# Design review: an antibody Fv against a K Homology domain-containing protein

The target was a K Homology domain-containing protein from flowering plants (Mesangiospermae), and the sequence used may represent a single domain of it. The site was a largely helical surface with an acidic loop at one edge.

Target sequence: MYRGSQPAIITSTTVEVVVPRSLVPIIHGEDGACLKQIRQFSDAKITITEPKPGSAETVIIISGTPEQTHAAQSLIQAFVMSERESA

Starting Fv: VH: QVQLQQSAAELARPGASVKMSCKASGYTFENYILHWVKQRPGQGLEWIGYIFLLLGKIEYNQNFKDKTTLTADKSSSTAYMQLNSLTSEDSAVYYCARDKKVLPMGYWGQGTLVTVSA VL: DIVLTQSPASLAVSLGQRATISCRASESPPEDVLSILNWFQQTPGQPPKLLIYGASKLASGVPARFSGSGSGTDFSLNIHPMEEDDTAMYFCQQETVYTATFGGGTKLEIK

Predicted starting complex, target first:
Amino acid sequence: MYRGSQPAIITSTTVEVVVPRSLVPIIHGEDGACLKQIRQFSDAKITITEPKPGSAETVIIISGTPEQTHAAQSLIQAFVMSERESA
Amino acid sequence: QVQLQQSAAELARPGASVKMSCKASGYTFENYILHWVKQRPGQGLEWIGYIFLLLGKIEYNQNFKDKTTLTADKSSSTAYMQLNSLTSEDSAVYYCARDKKVLPMGYWGQGTLVTVSA
Amino acid sequence: DIVLTQSPASLAVSLGQRATISCRASESPPEDVLSILNWFQQTPGQPPKLLIYGASKLASGVPARFSGSGSGTDFSLNIHPMEEDDTAMYFCQQETVYTATFGGGTKLEIK
């Protein structure tokens, strides 16, 4: 009887985060600096999609390991909160 | 208003250790990078390292990795730096500094003077 | 490791004239690492104050007579016109999410 094999898998996941369009400039930051730093701290792949015409929301696509995607989400939330603390 | 209040000056003997603090207020402490910087009298600035509680990250300048220990207490919004095995080369002002968001270092504490003398 | 070399180490400038301070990086950071070049002013007994970030962007509350320029490995801070309050130490700094490094400093004073 053949024993089943366990393949070695590098787990990657994709998380989609829906955000108000008004937050996109905050997440980008000046000259995209905030987004670049979110990428570098999290080591996640991050794409901010073009919102559909007339939509108040857009989707941010985050890919990587679960740890990387969680870090990216935490950073996005922190940057949004930092604007509220400054306003 | 963002404020970084550092602990009082320290006078220590060679071979001792000191632990200084940086109390933060006016912002969500864990959400920002807090740096430590050394300045010997009449000399330039040296980056020691940072702590970033949001991601559980601590980074050290390799020149300070064996000299310093960075810690923080979220509940008191306080960062700490311990200097070990003090020598006269450790006599300096030590600053804490917070990034405005991630970069640049936009908010600075007033500094803690450490004097090491025999 | 990147070394920042400032020149000159000391500079005396007449009131109303132009002061120029140079900062040279020993190498460019890797292309995939975000890096910004900043300038700080420090008067005696005070912590550093951010003047310029990202090579050329003026920090909040900094007078327009301060300006920064440069890219790659060569950067400059300009002060024009020079005023009495500008007597200070000036430091360039390169900062990434992993490290920071400072130039050796330039002492600027009125001639």

Binder residues are marked HC for the heavy chain or LC for the light chain, with sequential numbering along each, and unmarked residues belong to the target. Every structure described here, and every gain, loss or lack of change, was estimated by computation rather than measured.

In the starting model, HC I33, HC F52, HC L54, HC L55 and LC V97 gathered around a hydrophobic patch formed by F41, A71 and L75. CDR-H1 followed the helix bearing A78, S82 and E85, while CDR-H3 reached Q37, F79 and E83. The light chain also met K36, Q40 and the loop residues E30 and D31. Each step was made on, and compared with, the best design so far, called the baseline.

## Step 1: HC F52A

With HC F52A in CDR-H2, the modelled interface deteriorated sharply. The phenylalanine had rested against F41 and L75, and the alanine variant could not be placed reliably on the target. A methyl group probably left too much of this hydrophobic patch uncovered. The starting design remained the baseline.

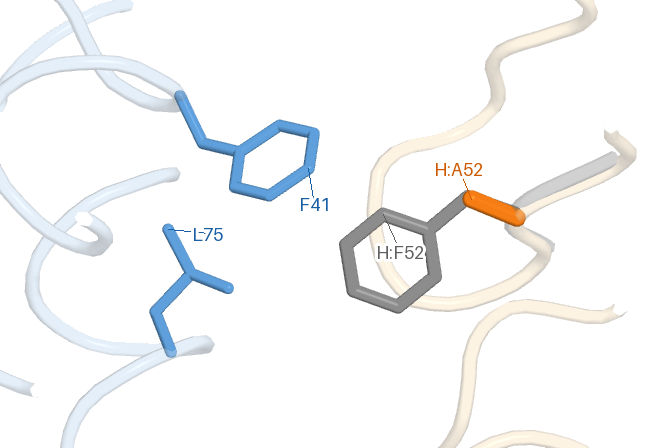
HC F52A is overlaid on the earlier pose, with the old side chain in gray, the new one in orange and target residues F41 and L75 in blue. Only one of the repeated predictions is pictured each time, with dashes for its possible hydrogen bonds; the text goes by what most predictions agree on, which may be fewer bonds.

## Step 2: HC K101A

The CDR-H3 substitution HC K101A left the modelled interface about level. The lysine had lain against E83 and formed a salt bridge with it, whereas alanine contacted F79. Either the charge pair contributed little, as is common for exposed salt bridges, or the new nonpolar contact offset its loss. The substitution was not kept.

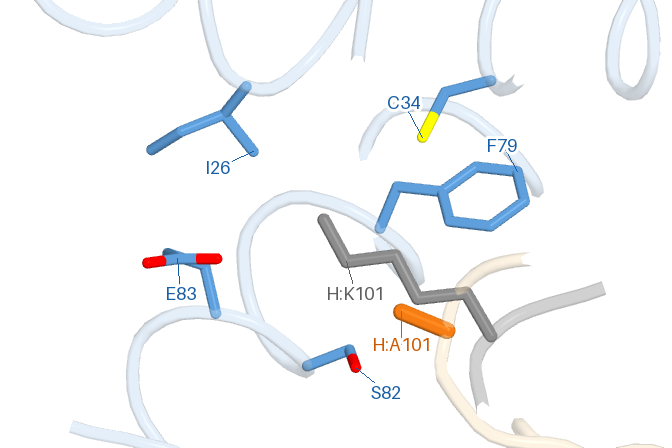
HC K101A is shown with target residues I26, C34, F79, S82 and E83.

## Step 3: LC K57R/Y98L

The modelled interface deteriorated with LC K57R/Y98L. In CDR-L2, lysine had packed against E30 and paired with D31, while arginine formed salt bridges to both without that packing. In CDR-L3, leucine lost the tyrosine's marginal contact with Q40. Elsewhere, LC E31 gained a backbone hydrogen bond to K36. These contacts did not clearly explain the decline, and both substitutions were dropped.

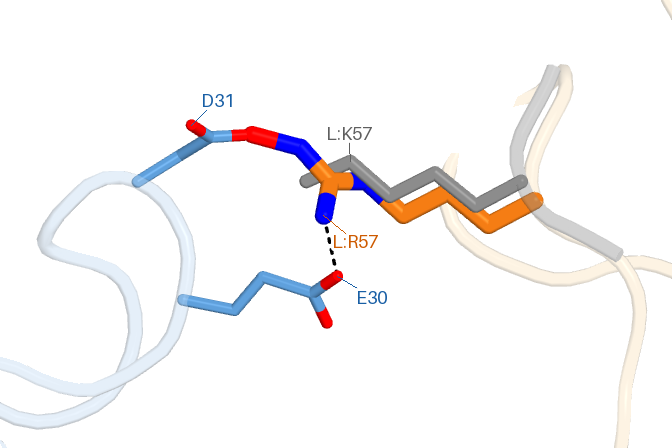
LC K57R is shown beside target residues E30 and D31.

## Step 4: HC T28A/L54F

Combining HC T28A/L54F caused a large deterioration of the modelled interface, leaving no dependable placement. HC T28 in CDR-H1 had hydrogen-bonded to E85, and HC L54 in CDR-H2 had sat against S74 and L75. Losing the threonine hydroxyl or crowding the helix with a rigid ring could each have been responsible. Neither substitution went forward.

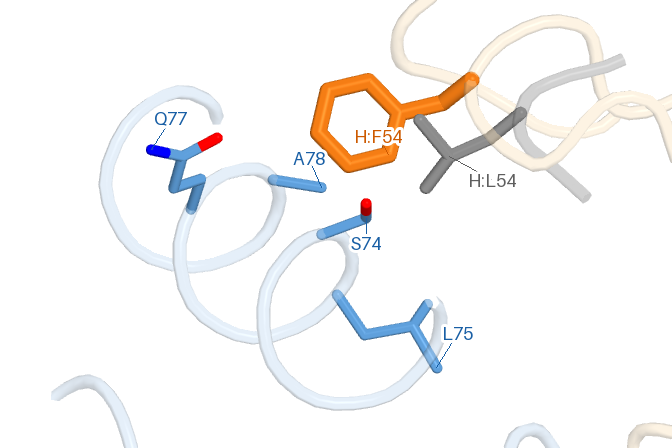
HC L54F is shown with target residues S74, L75, Q77 and A78.

## Step 5: HC K101H

After HC K101H, the modelled interface was essentially no better or worse. Histidine exchanged the E83 contacts for packing against F79 and a backbone hydrogen bond to Q37, and LC E31 gained a backbone hydrogen bond to K36. Together with the alanine result, this suggested that the E83 salt bridge was replaceable. The baseline kept its lysine.

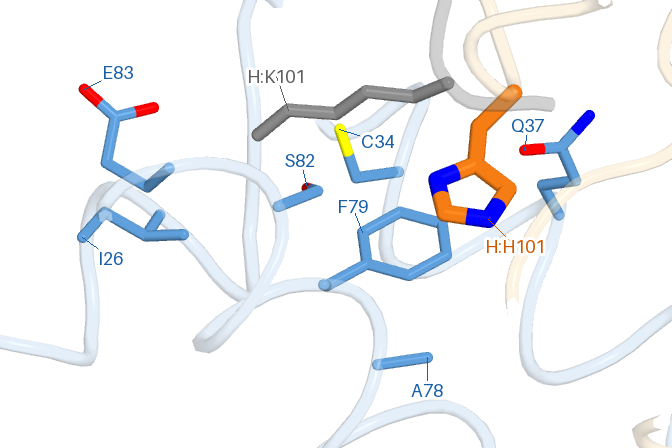
HC K101H appears among target residues including Q37, F79 and E83.

## Step 6: HC Y32R/LC K57I

HC Y32R/LC K57I made the modelled interface deteriorate, and the variant's position on the target became uncertain. The CDR-H1 tyrosine had packed against S82 and hydrogen-bonded to E85, while LC K57 had engaged E30 and D31. Isoleucine could not supply a salt bridge, and a flexible arginine may have been a poor replacement for the ring despite the nearby acid. The effects could not be separated, and the baseline stood.

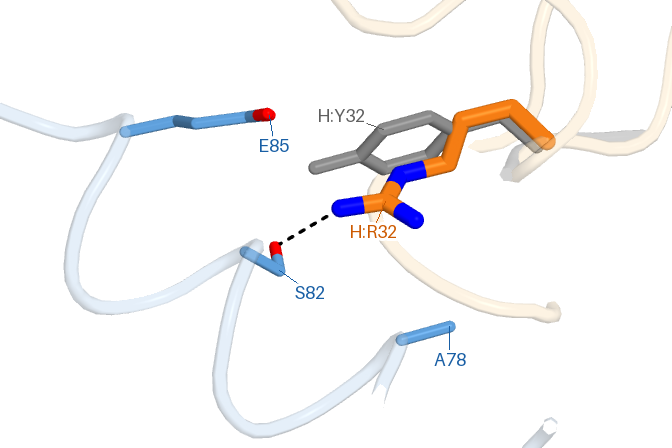
HC Y32R is shown with target residues A78, S82 and E85.

## Step 7: HC I33M/L55W

The modelled interface deteriorated severely with HC I33M/L55W. Both original residues had touched F41, and HC L55 in CDR-H2 had also reached A71 and L75. No trustworthy arrangement emerged for the variant. Since both replacements were hydrophobic, shape was the likelier problem, perhaps the bulk of tryptophan or the longer, unbranched methionine. The pair was discarded.

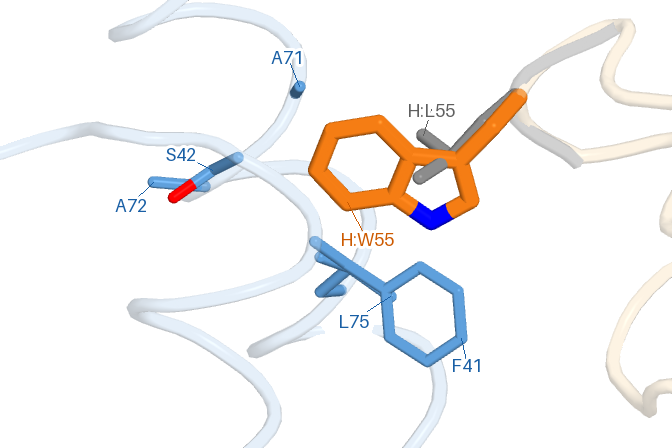
HC L55W is overlaid on the earlier pose with target residues F41, S42, A71, A72 and L75.

## Step 8: HC K57R/LC V97F

With HC K57R/LC V97F, the modelled interface deteriorated greatly. HC K57 in CDR-H2 had leaned on F41, and LC V97 in CDR-L3 on Q40 and F41, but the variant could not be positioned with confidence. Both substitutions enlarged a neighbour of F41, so crowding was a plausible cause. Neither was retained.

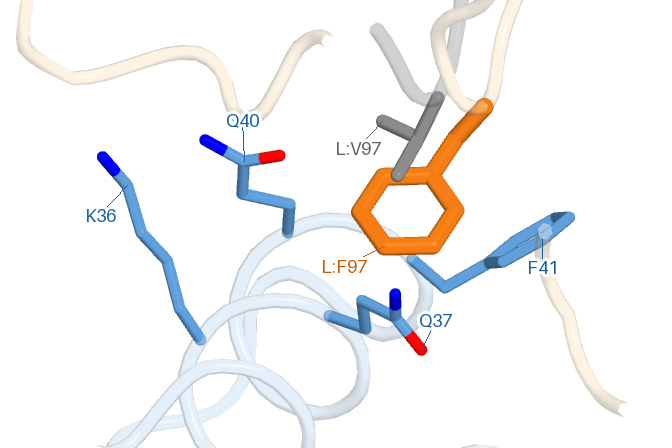
LC V97F is shown with target residues K36, Q37, Q40 and F41.

## Step 9: HC Y32H/F52Y

With HC Y32H/F52Y, the modelled interface improved. Histidine hydrogen-bonded to S82, replacing the old tyrosine's packing there and its bond to E85. HC Y52 preserved the aromatic contact with F41 and L75. In addition, HC T28 now packed against M81 and HC Y50 against F41.

A smaller polar ring in CDR-H1 may have let the heavy chain settle more closely while CDR-H2 still covered the hydrophobic patch, although neither substitution was tested alone. Both entered the new baseline.

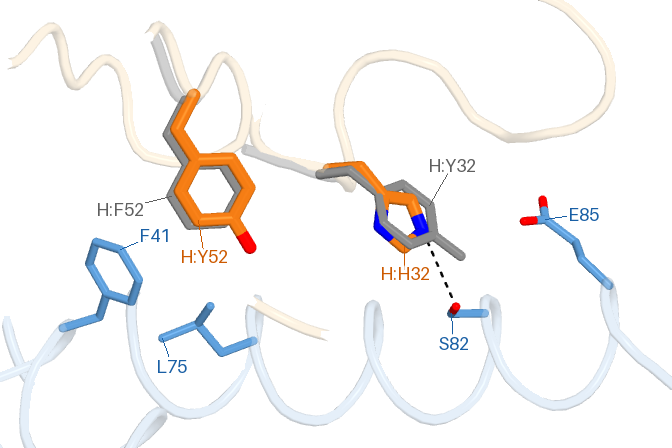
HC Y32H/F52Y is shown with target residues F41, L75, S82 and E85.

## Step 10: HC L103A/LC Y98F

A steep deterioration of the modelled interface followed HC L103A/LC Y98F. In the baseline, HC L103 in CDR-H3 had packed against Q37, and LC Y98 had only grazed Q40. The variant had no reliable placement. Shortening the leucine may have removed support for the loop, though an effect of the missing tyrosine hydroxyl could not be excluded. The step 9 design remained the baseline.

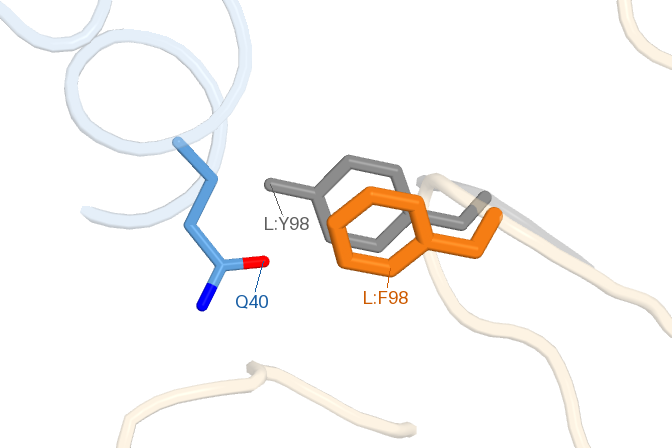
LC Y98F is overlaid on the earlier pose beside target residue Q40.

## Step 11: HC Y52W/LC V33Y

The modelled interface deteriorated sharply under HC Y52W/LC V33Y, and the complex no longer had a well-defined arrangement. HC Y52 had covered F41 and L75, while LC V33 in CDR-L1 had made only glancing contact with Q40. Tryptophan may have been too large for a space that accepted phenylalanine and tyrosine, but the bulkier light-chain residue could also have interfered. Both were set aside.

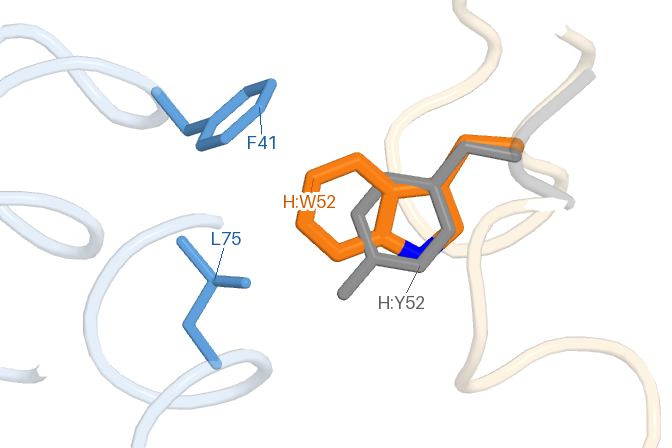
HC Y52W is shown with target residues F41 and L75.

## Step 12: HC L103I/LC Y98K

HC L103I/LC Y98K had little net effect on the modelled interface. Isoleucine maintained the packing against Q37, lysine made no lasting target contact, and HC Y50 and HC K57 lost touch with F41. The tyrosine at LC 98 thus appeared dispensable here, which pointed tentatively to HC L103A as the problem in step 10. The baseline was left as it was.

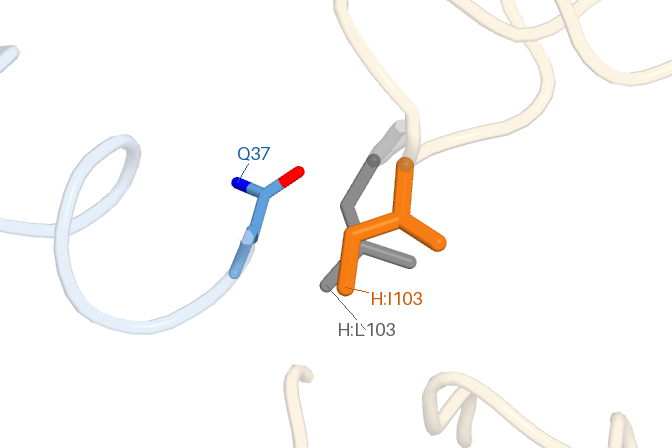
HC L103I is shown beside target residue Q37.

## Step 13: HC Y27K/I33L

The CDR-H1 pair HC Y27K/I33L led the modelled interface to deteriorate. Lysine, like the tyrosine before it, only brushed E85 and formed no salt bridge, while leucine kept the F41 contact. The packing of HC T28 moved from M81 to E85, and LC L34 gained contact with A33. Either substitution may have shifted CDR-H1 unfavorably along the helix, and neither was adopted.

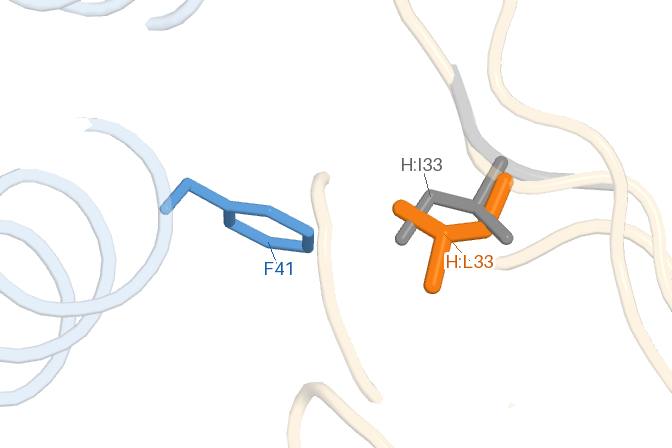
HC I33L is shown beside target residue F41.

## Step 14: HC Y52K

With HC Y52K alone, the modelled interface deteriorated severely. Tyrosine had offered F41 and L75 a broad, flat surface, and the lysine variant could not be seated convincingly. A flexible chain ending in a charge was probably a poor match for that nonpolar patch. As with HC F52A, removing the ring was costly, so tyrosine stayed.

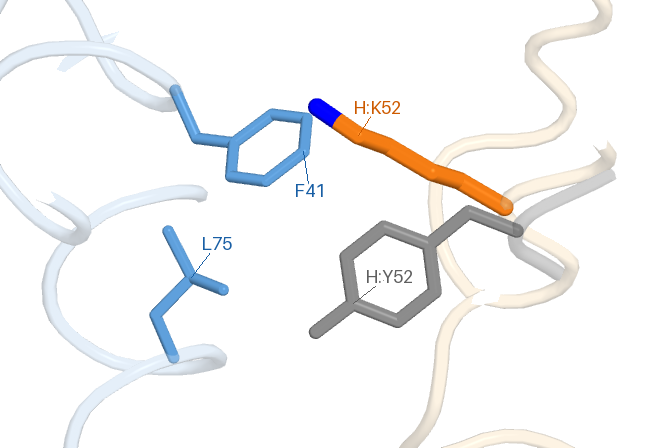
HC Y52K is overlaid on the earlier pose with target residues F41 and L75.

## Step 15: HC G106L

The modelled interface improved with HC G106L in CDR-H3. Neither glycine nor leucine made a persistent target contact, so the effect appeared indirect. HC K100 gained a salt bridge to E30, LC Y53 packed against E30 and LC L34 against A33, while HC V102 lost a contact with F41.

Replacing a flexible glycine may have restricted the loop or adjusted its fit against the light chain, bringing both toward the acidic edge of the site. The substitution joined the baseline.

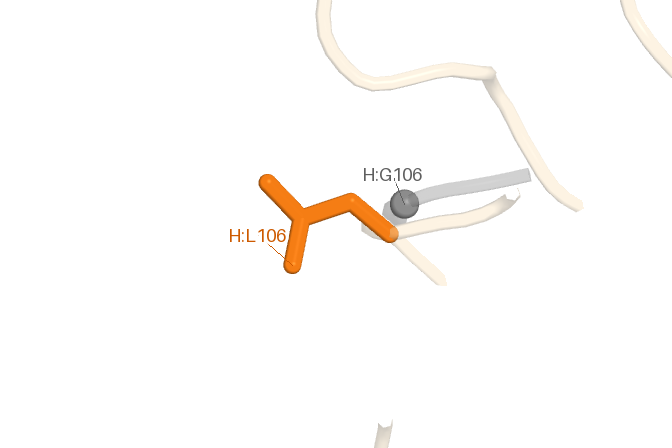
HC G106L is shown with no target residue close enough to be drawn.

## Step 16: HC K100H

After HC K100H in CDR-H3, the modelled interface deteriorated. Histidine lay against S82 instead of pairing with E30. HC K101 gained contact with F79, but the packing of LC L34 against A33 and LC Y53 against E30 disappeared. Shorter and mostly uncharged, histidine probably could not hold the acidic loop as lysine had. The substitution was not kept.

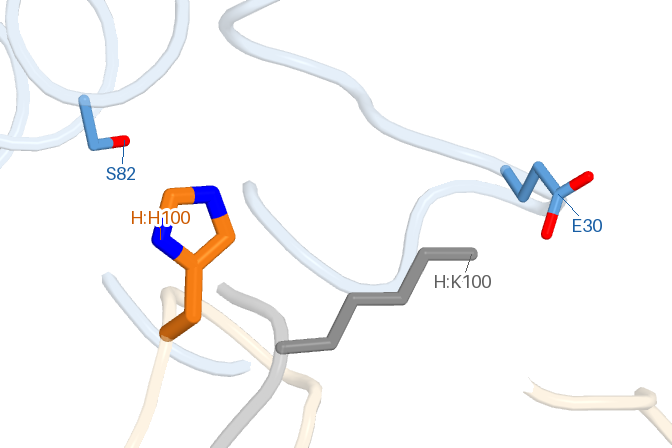
HC K100H is shown with target residues E30 and S82.

## The resulting design: HC Y32H/F52Y/G106L

The best design was the step 15 baseline, carrying HC Y32H/F52Y/G106L with an unchanged light chain. Its modelled interface was greatly improved over the start, although the predicted arrangement carried only moderate confidence.

Final Fv: VH: QVQLQQSAAELARPGASVKMSCKASGYTFENHILHWVKQRPGQGLEWIGYIYLLLGKIEYNQNFKDKTTLTADKSSSTAYMQLNSLTSEDSAVYYCARDKKVLPMLYWGQGTLVTVSA VL: DIVLTQSPASLAVSLGQRATISCRASESPPEDVLSILNWFQQTPGQPPKLLIYGASKLASGVPARFSGSGSGTDFSLNIHPMEEDDTAMYFCQQETVYTATFGGGTKLEIK

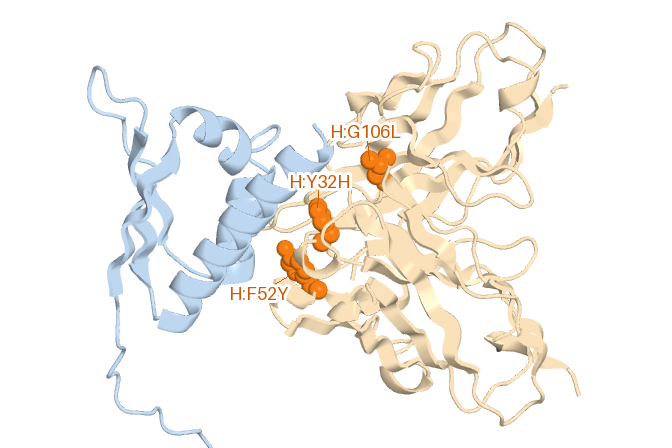
The whole final complex is shown with the target in pale blue, the binder in pale orange and the side chains of HC Y32H/F52Y/G106L as orange spheres.

## What this target wanted from a binder

The predictions favored closely fitted hydrophobic cover over F41 and L75, with tyrosine or phenylalanine at HC 52 surrounded by the aliphatic HC I33, HC L54, HC L55 and LC V97. Alanine and lysine at HC 52 were strongly disfavored. So was every variant that put a larger aromatic into this cluster, although each of those carried a second substitution.

Around that patch, the favored design used polar side chains, with HC T28 bonding to E85 and HC H32 to S82. It met the acidic E30 and D31 loop with lysines at HC 100 and LC 57, and apparently benefited indirectly from leucine at HC 106. HC V102 covered Q37 and F79, while LC D32 and LC L34 held Q40 through backbone hydrogen bonds.

The predictions allowed more freedom at HC 101, where alanine and histidine matched lysine, and probably at LC 98. They favored keeping leucine or isoleucine at HC 103, preserving the positive charge facing E30, and avoiding both a missing ring and added bulk beside F41 and L75.